# Shaping a minibinder against a chalcone isomerase domain-containing protein

The chosen site on this chalcone isomerase domain-containing protein from Pseudomonadota posed a problem of mixed chemistry. Aliphatic and aromatic side chains lay beside acidic and basic ones, so a binder had to cover the nonpolar surface while accommodating the charges around it. Every structure and outcome described here was computed, and none was measured.

Target sequence: MSRLSWSQSLAALLLVASCGLAWAAPEPGDLKRCAELELRVAGLFHVGTAYLYLDQCSSASEILETVPKQFSLELARDFKGEDLIESARSTLTRNLGVDRADQLPEALRCLADAYVDADSGDRYDVVYRPGEGLGLYLNERLLQSCDDSEDAEKYFMIWFGEDPFHRRMRDRLLEQARETAAAS

Starting minibinder, 65 residues: QYTIEEEKKIKEIVKEEMKEFFMKEFKEFFKGMSPSDKDEIFRELFEDSFPLVYLLYLEYVRKNQ

Here is the predicted structure of the unmutated complex.
Amino acid sequence: MSRLSWSQSLAALLLVASCGLAWAAPEPGDLKRCAELELRVAGLFHVGTAYLYLDQCSSASEILETVPKQFSLELARDFKGEDLIESARSTLTRNLGVDRADQLPEALRCLADAYVDADSGDRYDVVYRPGEGLGLYLNERLLQSCDDSEDAEKYFMIWFGEDPFHRRMRDRLLEQARETAAAS
Amino acid sequence: QYTIEEEKKIKEIVKEEMKEFFMKEFKEFFKGMSPSDKDEIFRELFEDSFPLVYLLYLEYVRKNQ
Repeated sequence: MSRLSWSQSLAALLLVASCGLAWAAPEPGDLKRCAELELRVAGLFHVGTAYLYLDQCSSASEILETVPKQFSLELARDFKGEDLIESARSTLTRNLGVDRADQLPEALRCLADAYVDADSGDRYDVVYRPGEGLGLYLNERLLQSCDDSEDAEKYFMIWFGEDPFHRRMRDRLLEQARETAAAS
Repeated sequence: QYTIEEEKKIKEIVKEEMKEFFMKEFKEFFKGMSPSDKDEIFRELFEDSFPLVYLLYLEYVRKNQ
């Protein structure tokens, strides 16, 4: 009786341990803040504050490559999730040269579709880590994680691509990151 | 479903609606500007950050409904 229960208990423990190590979402907070920019449009609208985090600020030259990176936006305005979703989809399709959002790589659709309504004072964080993929956070709560499948690292084209969300923001964030790297 | 040409036409119509909206809403900002200065501001806005400007426009439209 007692001799059989020990070996089956060990097998059950090994199976549980294996399942418990299957996956973890990429977490914010471990990367260095390399740039910070108050975001305004035409002097009329204060949108919020944008932040760029990298493992080292010299990685800014590789911002669209498979490097650890985080983009964050503290909002000064309210936005509807459906508008944020469409903005992300449209910007990604334009930068990747596809006609429709359903032609985007799966990881990019996965994250772009996860935006929800957000208000002034809210903070979004987008994290990419090689091997872990993408994570979208609202006020430090995980909304969605997406695998590191084909082109997952290119989600950052929204802010740092050839035709980004805001050209001056892209240029200033990258310039600051390079200056931060040079001062180290 | 729109063709590429139809999407370009729609985008230009939307840009004109956005210009009219912003000029009415921020009348004091544009007061005393020449037509060419106004055109340059909107050209730079749309070239620099059309996705962001469109998102702001949608926020304003929703609040006025």

Each round applied script-chosen edits to the parent sequence, the best design up to that point. Edits always refer to the binder.

## The nonpolar patch and its rim

Round 1 introduced L45I, L52S, L55H and L56H, and the variant was predicted to bind far more weakly than the parent sequence. The original leucines had covered target A42, V41, V47, F79, L84 and F165. No reliable pose emerged, plausibly because polar side chains suited this oily surface poorly. The edits were dropped.

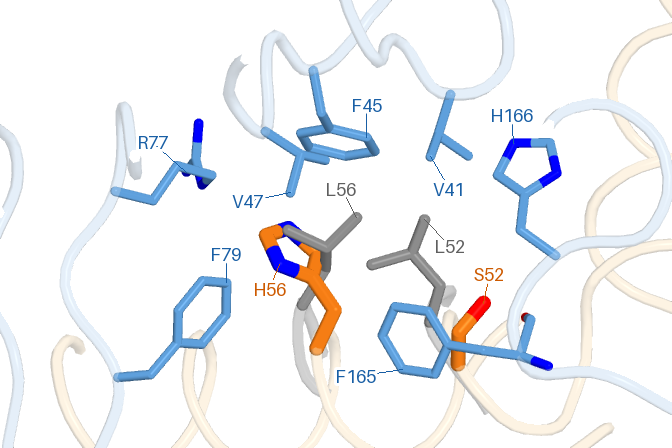
Binder edits L56H and L52S, with the variant laid onto the earlier pose near target V41, F45 and F165; old side chains are gray, new ones orange and target residues blue. Here and below, any dashes link polar atoms that lie close in one sampled model; the description keeps to bonds found in a majority of the models.

Round 2 combined F22M, F29I, L45Y and D48W, a predicted loss for binding. Binder D48 had hydrogen-bonded to target H166 and the backbones of R167 and R168, whereas tryptophan only rested against R167. Binder M22 also lost target F45. New contacts from binder I29 and Y45 apparently did not compensate, and the set was discarded.

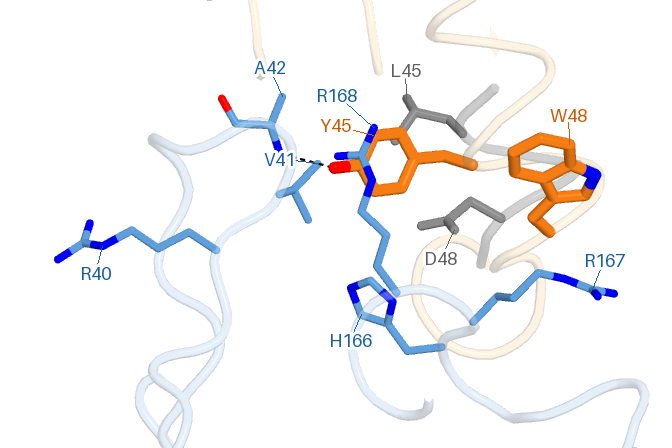
Binder edits D48W and L45Y near target A42, H166, R167 and R168.

## The amino terminus and the central contacts

In round 3, Q1M with K11E performed better than the parent sequence in the predictions. Binder Q1 had lacked a steady partner, but methionine lay against target R100 and D102, and binder I4 gained a backbone hydrogen bond to target D99. Binder E11 only grazed target R94. The pair probably helped by anchoring the terminus, and both edits were kept.

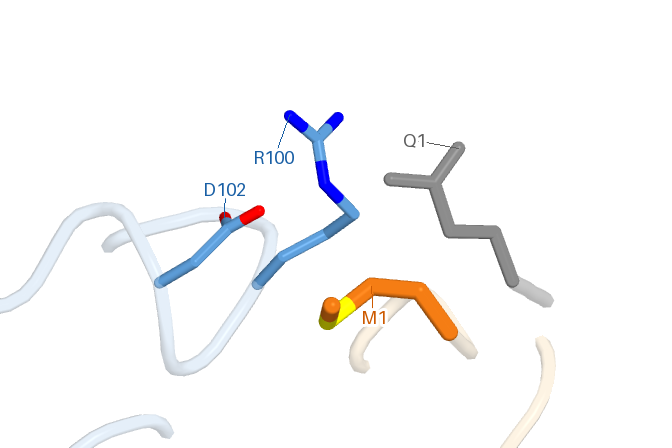
Binder edit Q1M beside target R100 and D102, with the old binder laid onto the new pose.

Round 4 brought F29V, S49T, L52E and E59D, a large predicted regression. No dependable pose was found. Glutamate would have placed charge where binder L52 met target L39, V41 and V47, and the shorter aspartate may have failed to reach target R77, the salt-bridge partner of binder E59. None was retained.

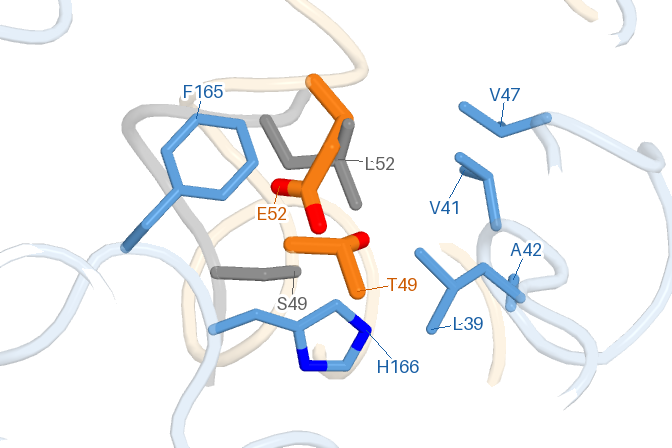
Binder edits L52E and S49T near target V41, V47, F165 and H166.

With F22M and P51E in round 5, the binder ended up weaker by prediction. Binder E51 preserved the proline's contact with target F165 and added hydrogen bonds to target S87 and S90 and a salt bridge to R94. However, binder M22 traded target F45 for V41, and binder T3 and I4 lost contacts. The new polar bonds seemingly could not offset these losses, so the parent sequence stood.

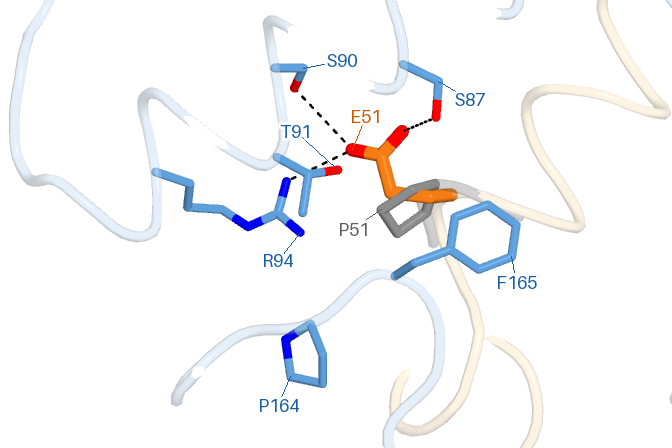
Binder edit P51E among target S87, S90, R94 and F165.

Round 6 paired S49Y with L55M, and the variant was expected to bind far more weakly. Binder S49 had sat against target H166, and binder L55 among target F79, L84 and F165. Methionine preserved nonpolar character, so crowding by tyrosine was one possible cause, but without a trustworthy pose the two could not be separated. Both were dropped.

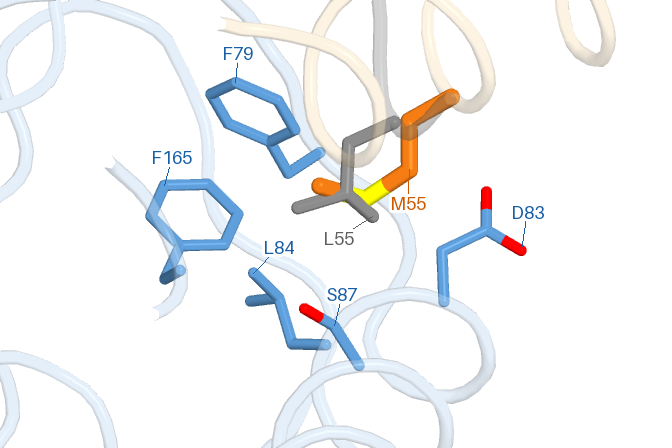
Binder edit L55M near target F79, L84 and F165.

## The flanks of the interface

Round 7 tested F29H and D37E, which were neutral for predicted binding. Histidine lay on target L44 as phenylalanine had, suggesting that this contact tolerated a more polar ring. Neither acid at binder position 37 engaged the target steadily. The parent sequence was left unchanged.

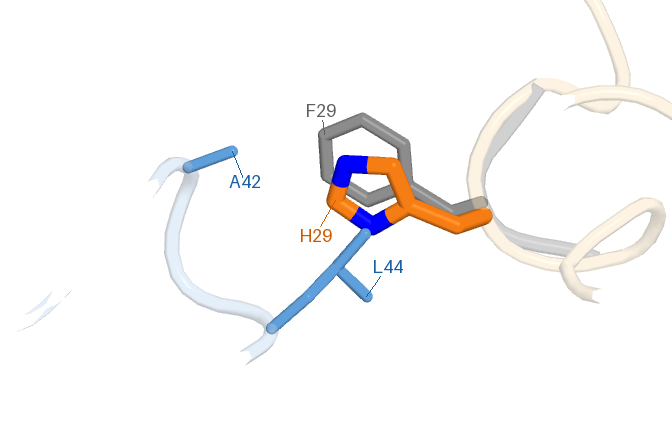
Binder edit F29H beside target A42 and L44.

In round 8, S49L with R62W fared far worse in the predictions. Binder R62 had formed salt bridges with target E82 and D83, which tryptophan could not supply, and leucine added bulk beside target H166. Either might explain the lack of a credible pose, and neither was kept.

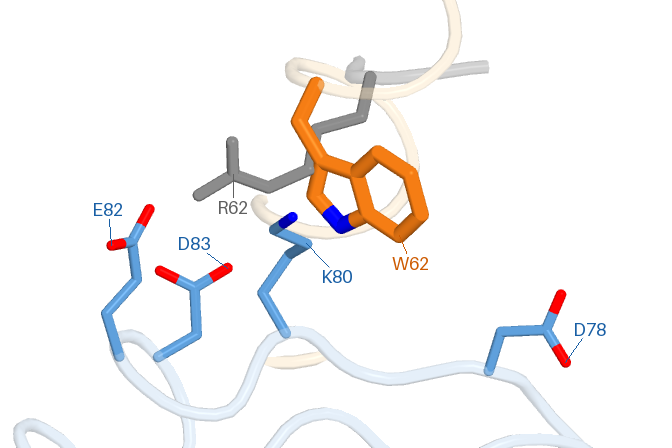
Binder edit R62W near target K80, E82 and D83.

Round 9 introduced Y2K and I41F, a predicted improvement. Binder F41 reached target A42, where isoleucine had made no steady contact. Binder K2, like the tyrosine, merely brushed the target, now including acidic E86. Extra nonpolar coverage or better charge matching could have contributed, and both edits were carried forward.

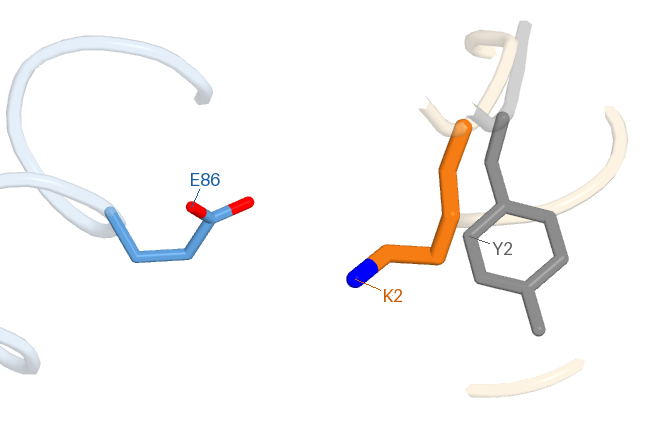
Binder edit Y2K near target E86.

## The first and third binder helices

With I4P, S49F, L55I and E59V in round 10, the modelled binder became far weaker. Proline lacked the amide hydrogen that binder I4 could offer target D99, and valine could not pair with target R77. Phenylalanine and isoleucine also reshaped contacts at target H166 and F165. No pose was reliable enough to apportion blame, and the set was rejected.

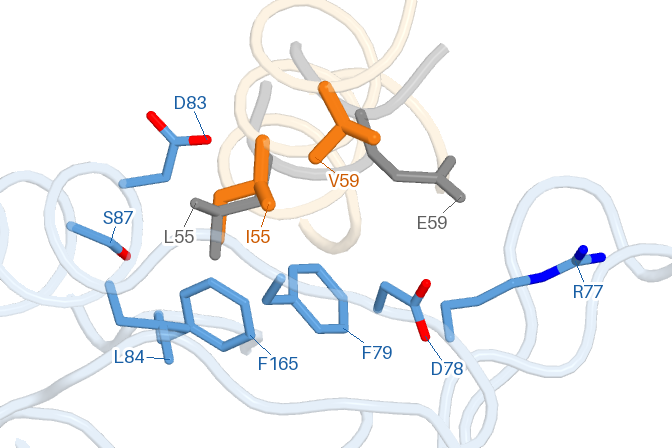
Binder edits L55I and E59V near target R77, F79, L84 and F165.

Round 11 combined I4R, E16V, F21W and Y54R, and the variant was predicted to bind more strongly. Binder R4 kept the backbone pairing with target D99 and gained further hydrogen bonding there. Binder W21 reached target F45, which the smaller phenylalanine had not steadily touched, while binder V16 and R54 made no lasting contact. All were adopted, with no single edit isolated as the cause.

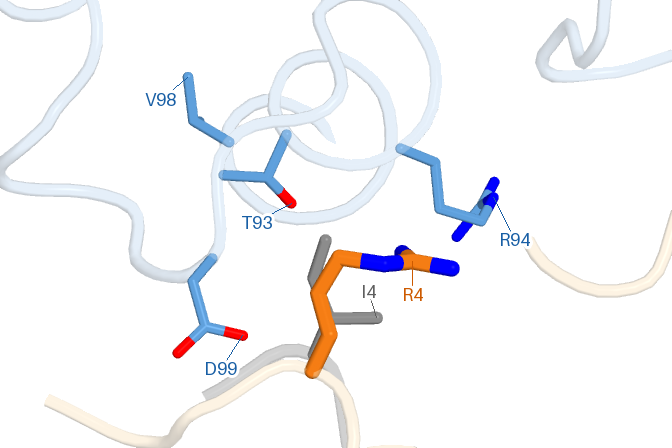
Binder edit I4R near target T93, R94 and D99.

Round 12 applied F22D, L55K, L58Y and R62Y, a heavy loss for predicted binding that left no convincing pose. The edits put charges where binder F22 and L55 had met target F45 and F79, enlarged the residue against target D83, and removed the arginine bridging target E82 and D83. This probable chemical mismatch was discarded.

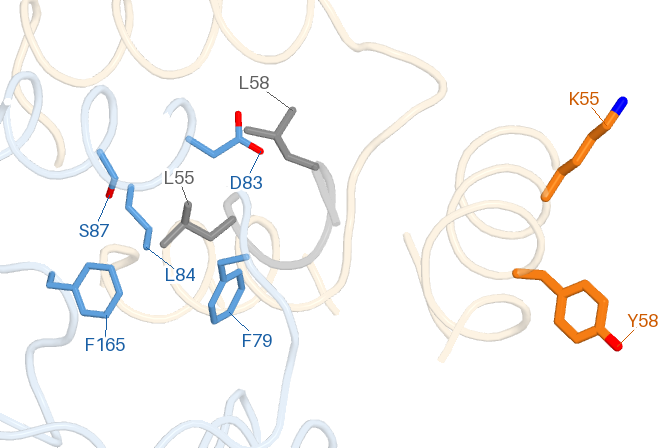
Binder edits L55K and L58Y near target F79, D83 and L84, with the variant laid onto the earlier pose.

## The surface around target F165 and the D99 loop

In round 13, M18A, F22I, K27P and L52A together outperformed the parent sequence in the predictions. Binder A52 retained target F165 but gave up L39, V41 and V47, and binder I22 kept target F45. Binder positions 18 and 27 stayed without steady contacts. Meanwhile binder E47 gained a salt bridge to target R167, and binder L45 took over from F41 at target A42. Smaller side chains may have let the binder settle differently, and all the edits were kept.

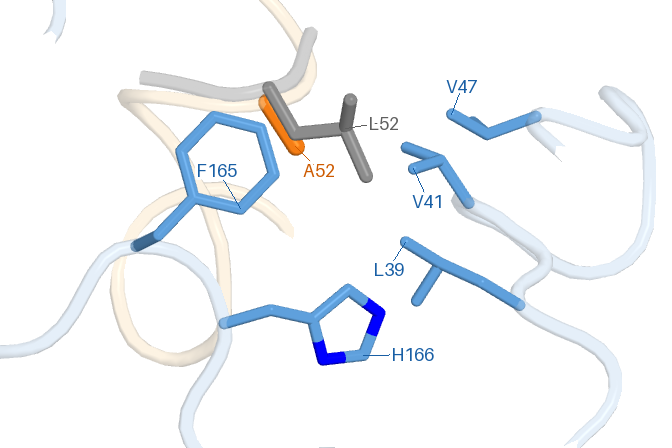
Binder edit L52A near target L39, V41, V47 and F165.

Round 14 brought R4V, S49A, L55V and E59Q, a predicted regression. Binder V55 held only target F79, losing the leucine's contacts with D83, L84 and F165, and binder Q59 lost the salt bridge to target R77. Binder A49 still touched target H166, and binder V4 still paired with target D99. Reduced coverage and charge pairing probably mattered, and the set was dropped.

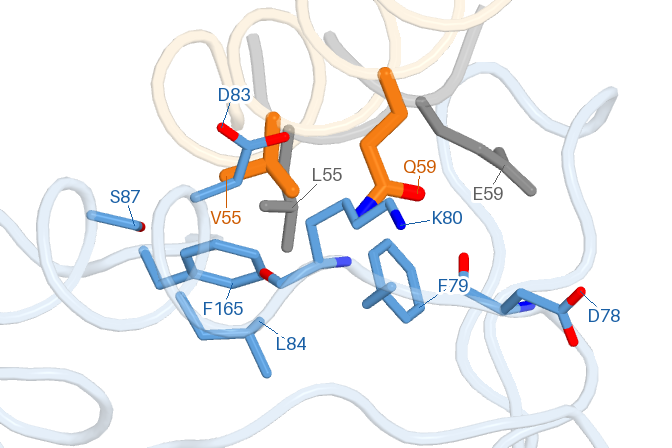
Binder edits L55V and E59Q near target F79, D83, L84 and F165.

With R4Y and E7F in round 15, predicted binding weakened. Tyrosine only skimmed target D99, losing the hydrogen bonds of binder R4, while binder position 7 exchanged a marginal contact with target S90 for one with E86. The terminal anchor had presumably loosened, and neither edit was retained.

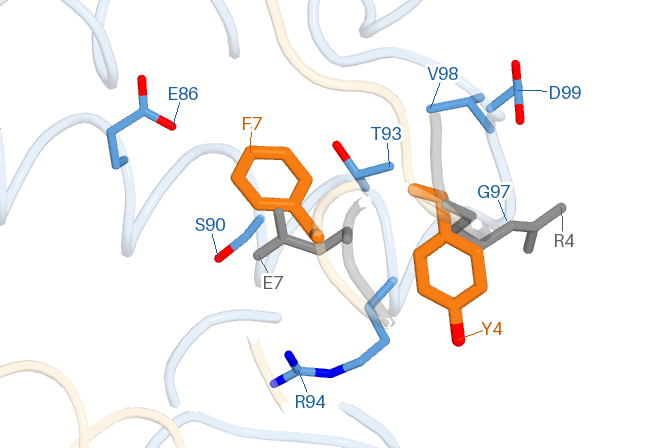
Binder edits R4Y and E7F near target E86, S90 and D99.

Round 16 tested W21V, P51L, L55Y and E59Y, and the variant was expected to bind far more weakly. Binder V21 no longer reached target F45, binder Y55 lost target L84 and F165, and binder Y59 touched target R77 without a salt bridge. Binder L51 added contacts with target T91 and R94, apparently too little in exchange. The parent sequence stood.

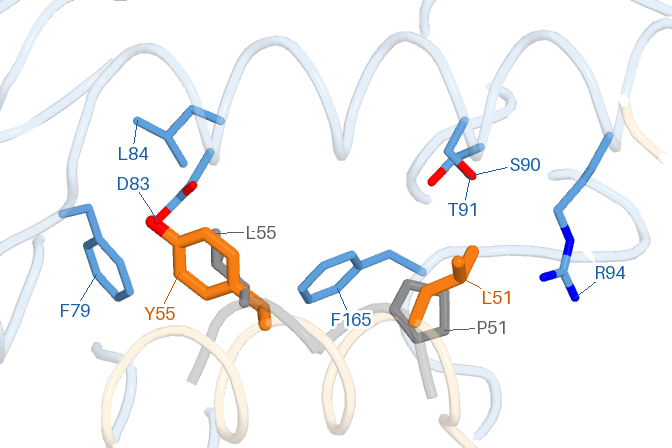
Binder edits L55Y and P51L near target F79, L84, R94 and F165.

Round 17 combined M1F, R4P, F29Y and A52L, a loss for predicted binding. Binder L52 recovered target L39, V41 and V47, and binder Y29 stayed on target L44. However, binder F1 lost target R100, binder P4 lost the hydrogen bonds to target D99, and the salt bridge from binder E47 to target R167 disappeared. Restored packing seemed not to outweigh these losses, and the edits were rejected.

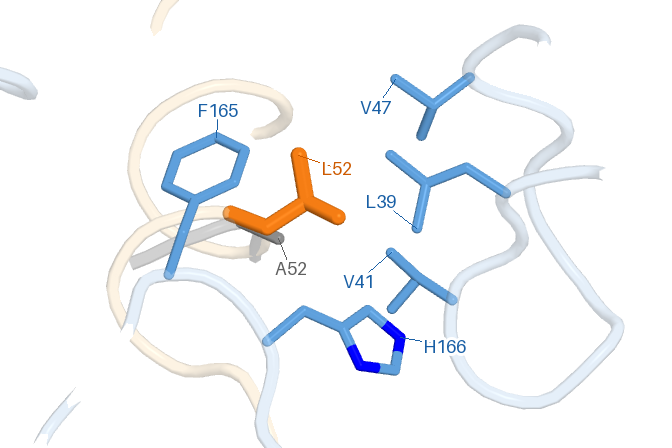
Binder edit A52L near target L39, V41, V47 and F165.

## What the predictions favored

The best design arose in round 13 and carried the edits of rounds 3, 9, 11 and 13. It was predicted to bind far better than the starting design, with a confidently modelled interface.

Final sequence: MKTREEEKKIEEIVKVEAKEWIMKEFPEFFKGMSPSDKDEFFRELFEDSFPAVRLLYLEYVRKNQ

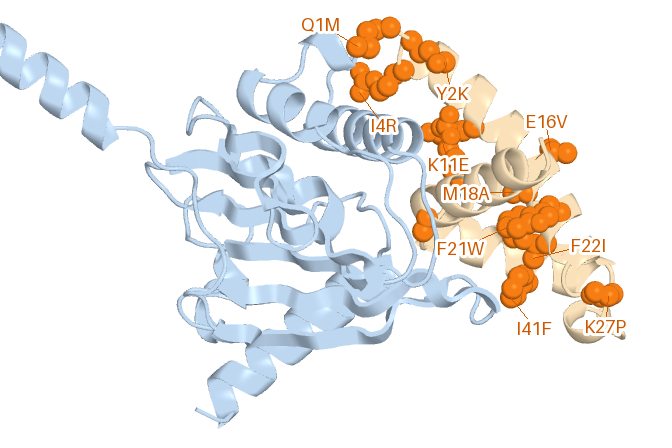
The final complex, with the target pale blue, the binder pale orange and side chains that differ from the start as orange spheres.

The predictions favored a nonpolar center, with binder L55 against target F79, L84 and F165, and binder L56 against target V41, F45 and V47. Binder P51 and a small A52 also covered target F165, while hydrophobic side chains at binder positions 21, 22, 26 and 29 covered target L44 and F45, with histidine tolerated at 29.

Around this center they favored complementary charge: binder E47 and D48 for target R167 and R168, binder E59 for target R77, and binder R62 for target E82 and D83. At the terminus, they favored binder M1 against target R100 and D102, and binder R4 hydrogen-bonded to target D99.

Because edits came in groups, the cautions remained inferences. The predictions disfavored variants with polar or charged residues at binder positions 52 and 56, any tested replacement of binder L55, added bulk at binder S49, or loss of the charge pairs or the hydrogen bonds to target D99.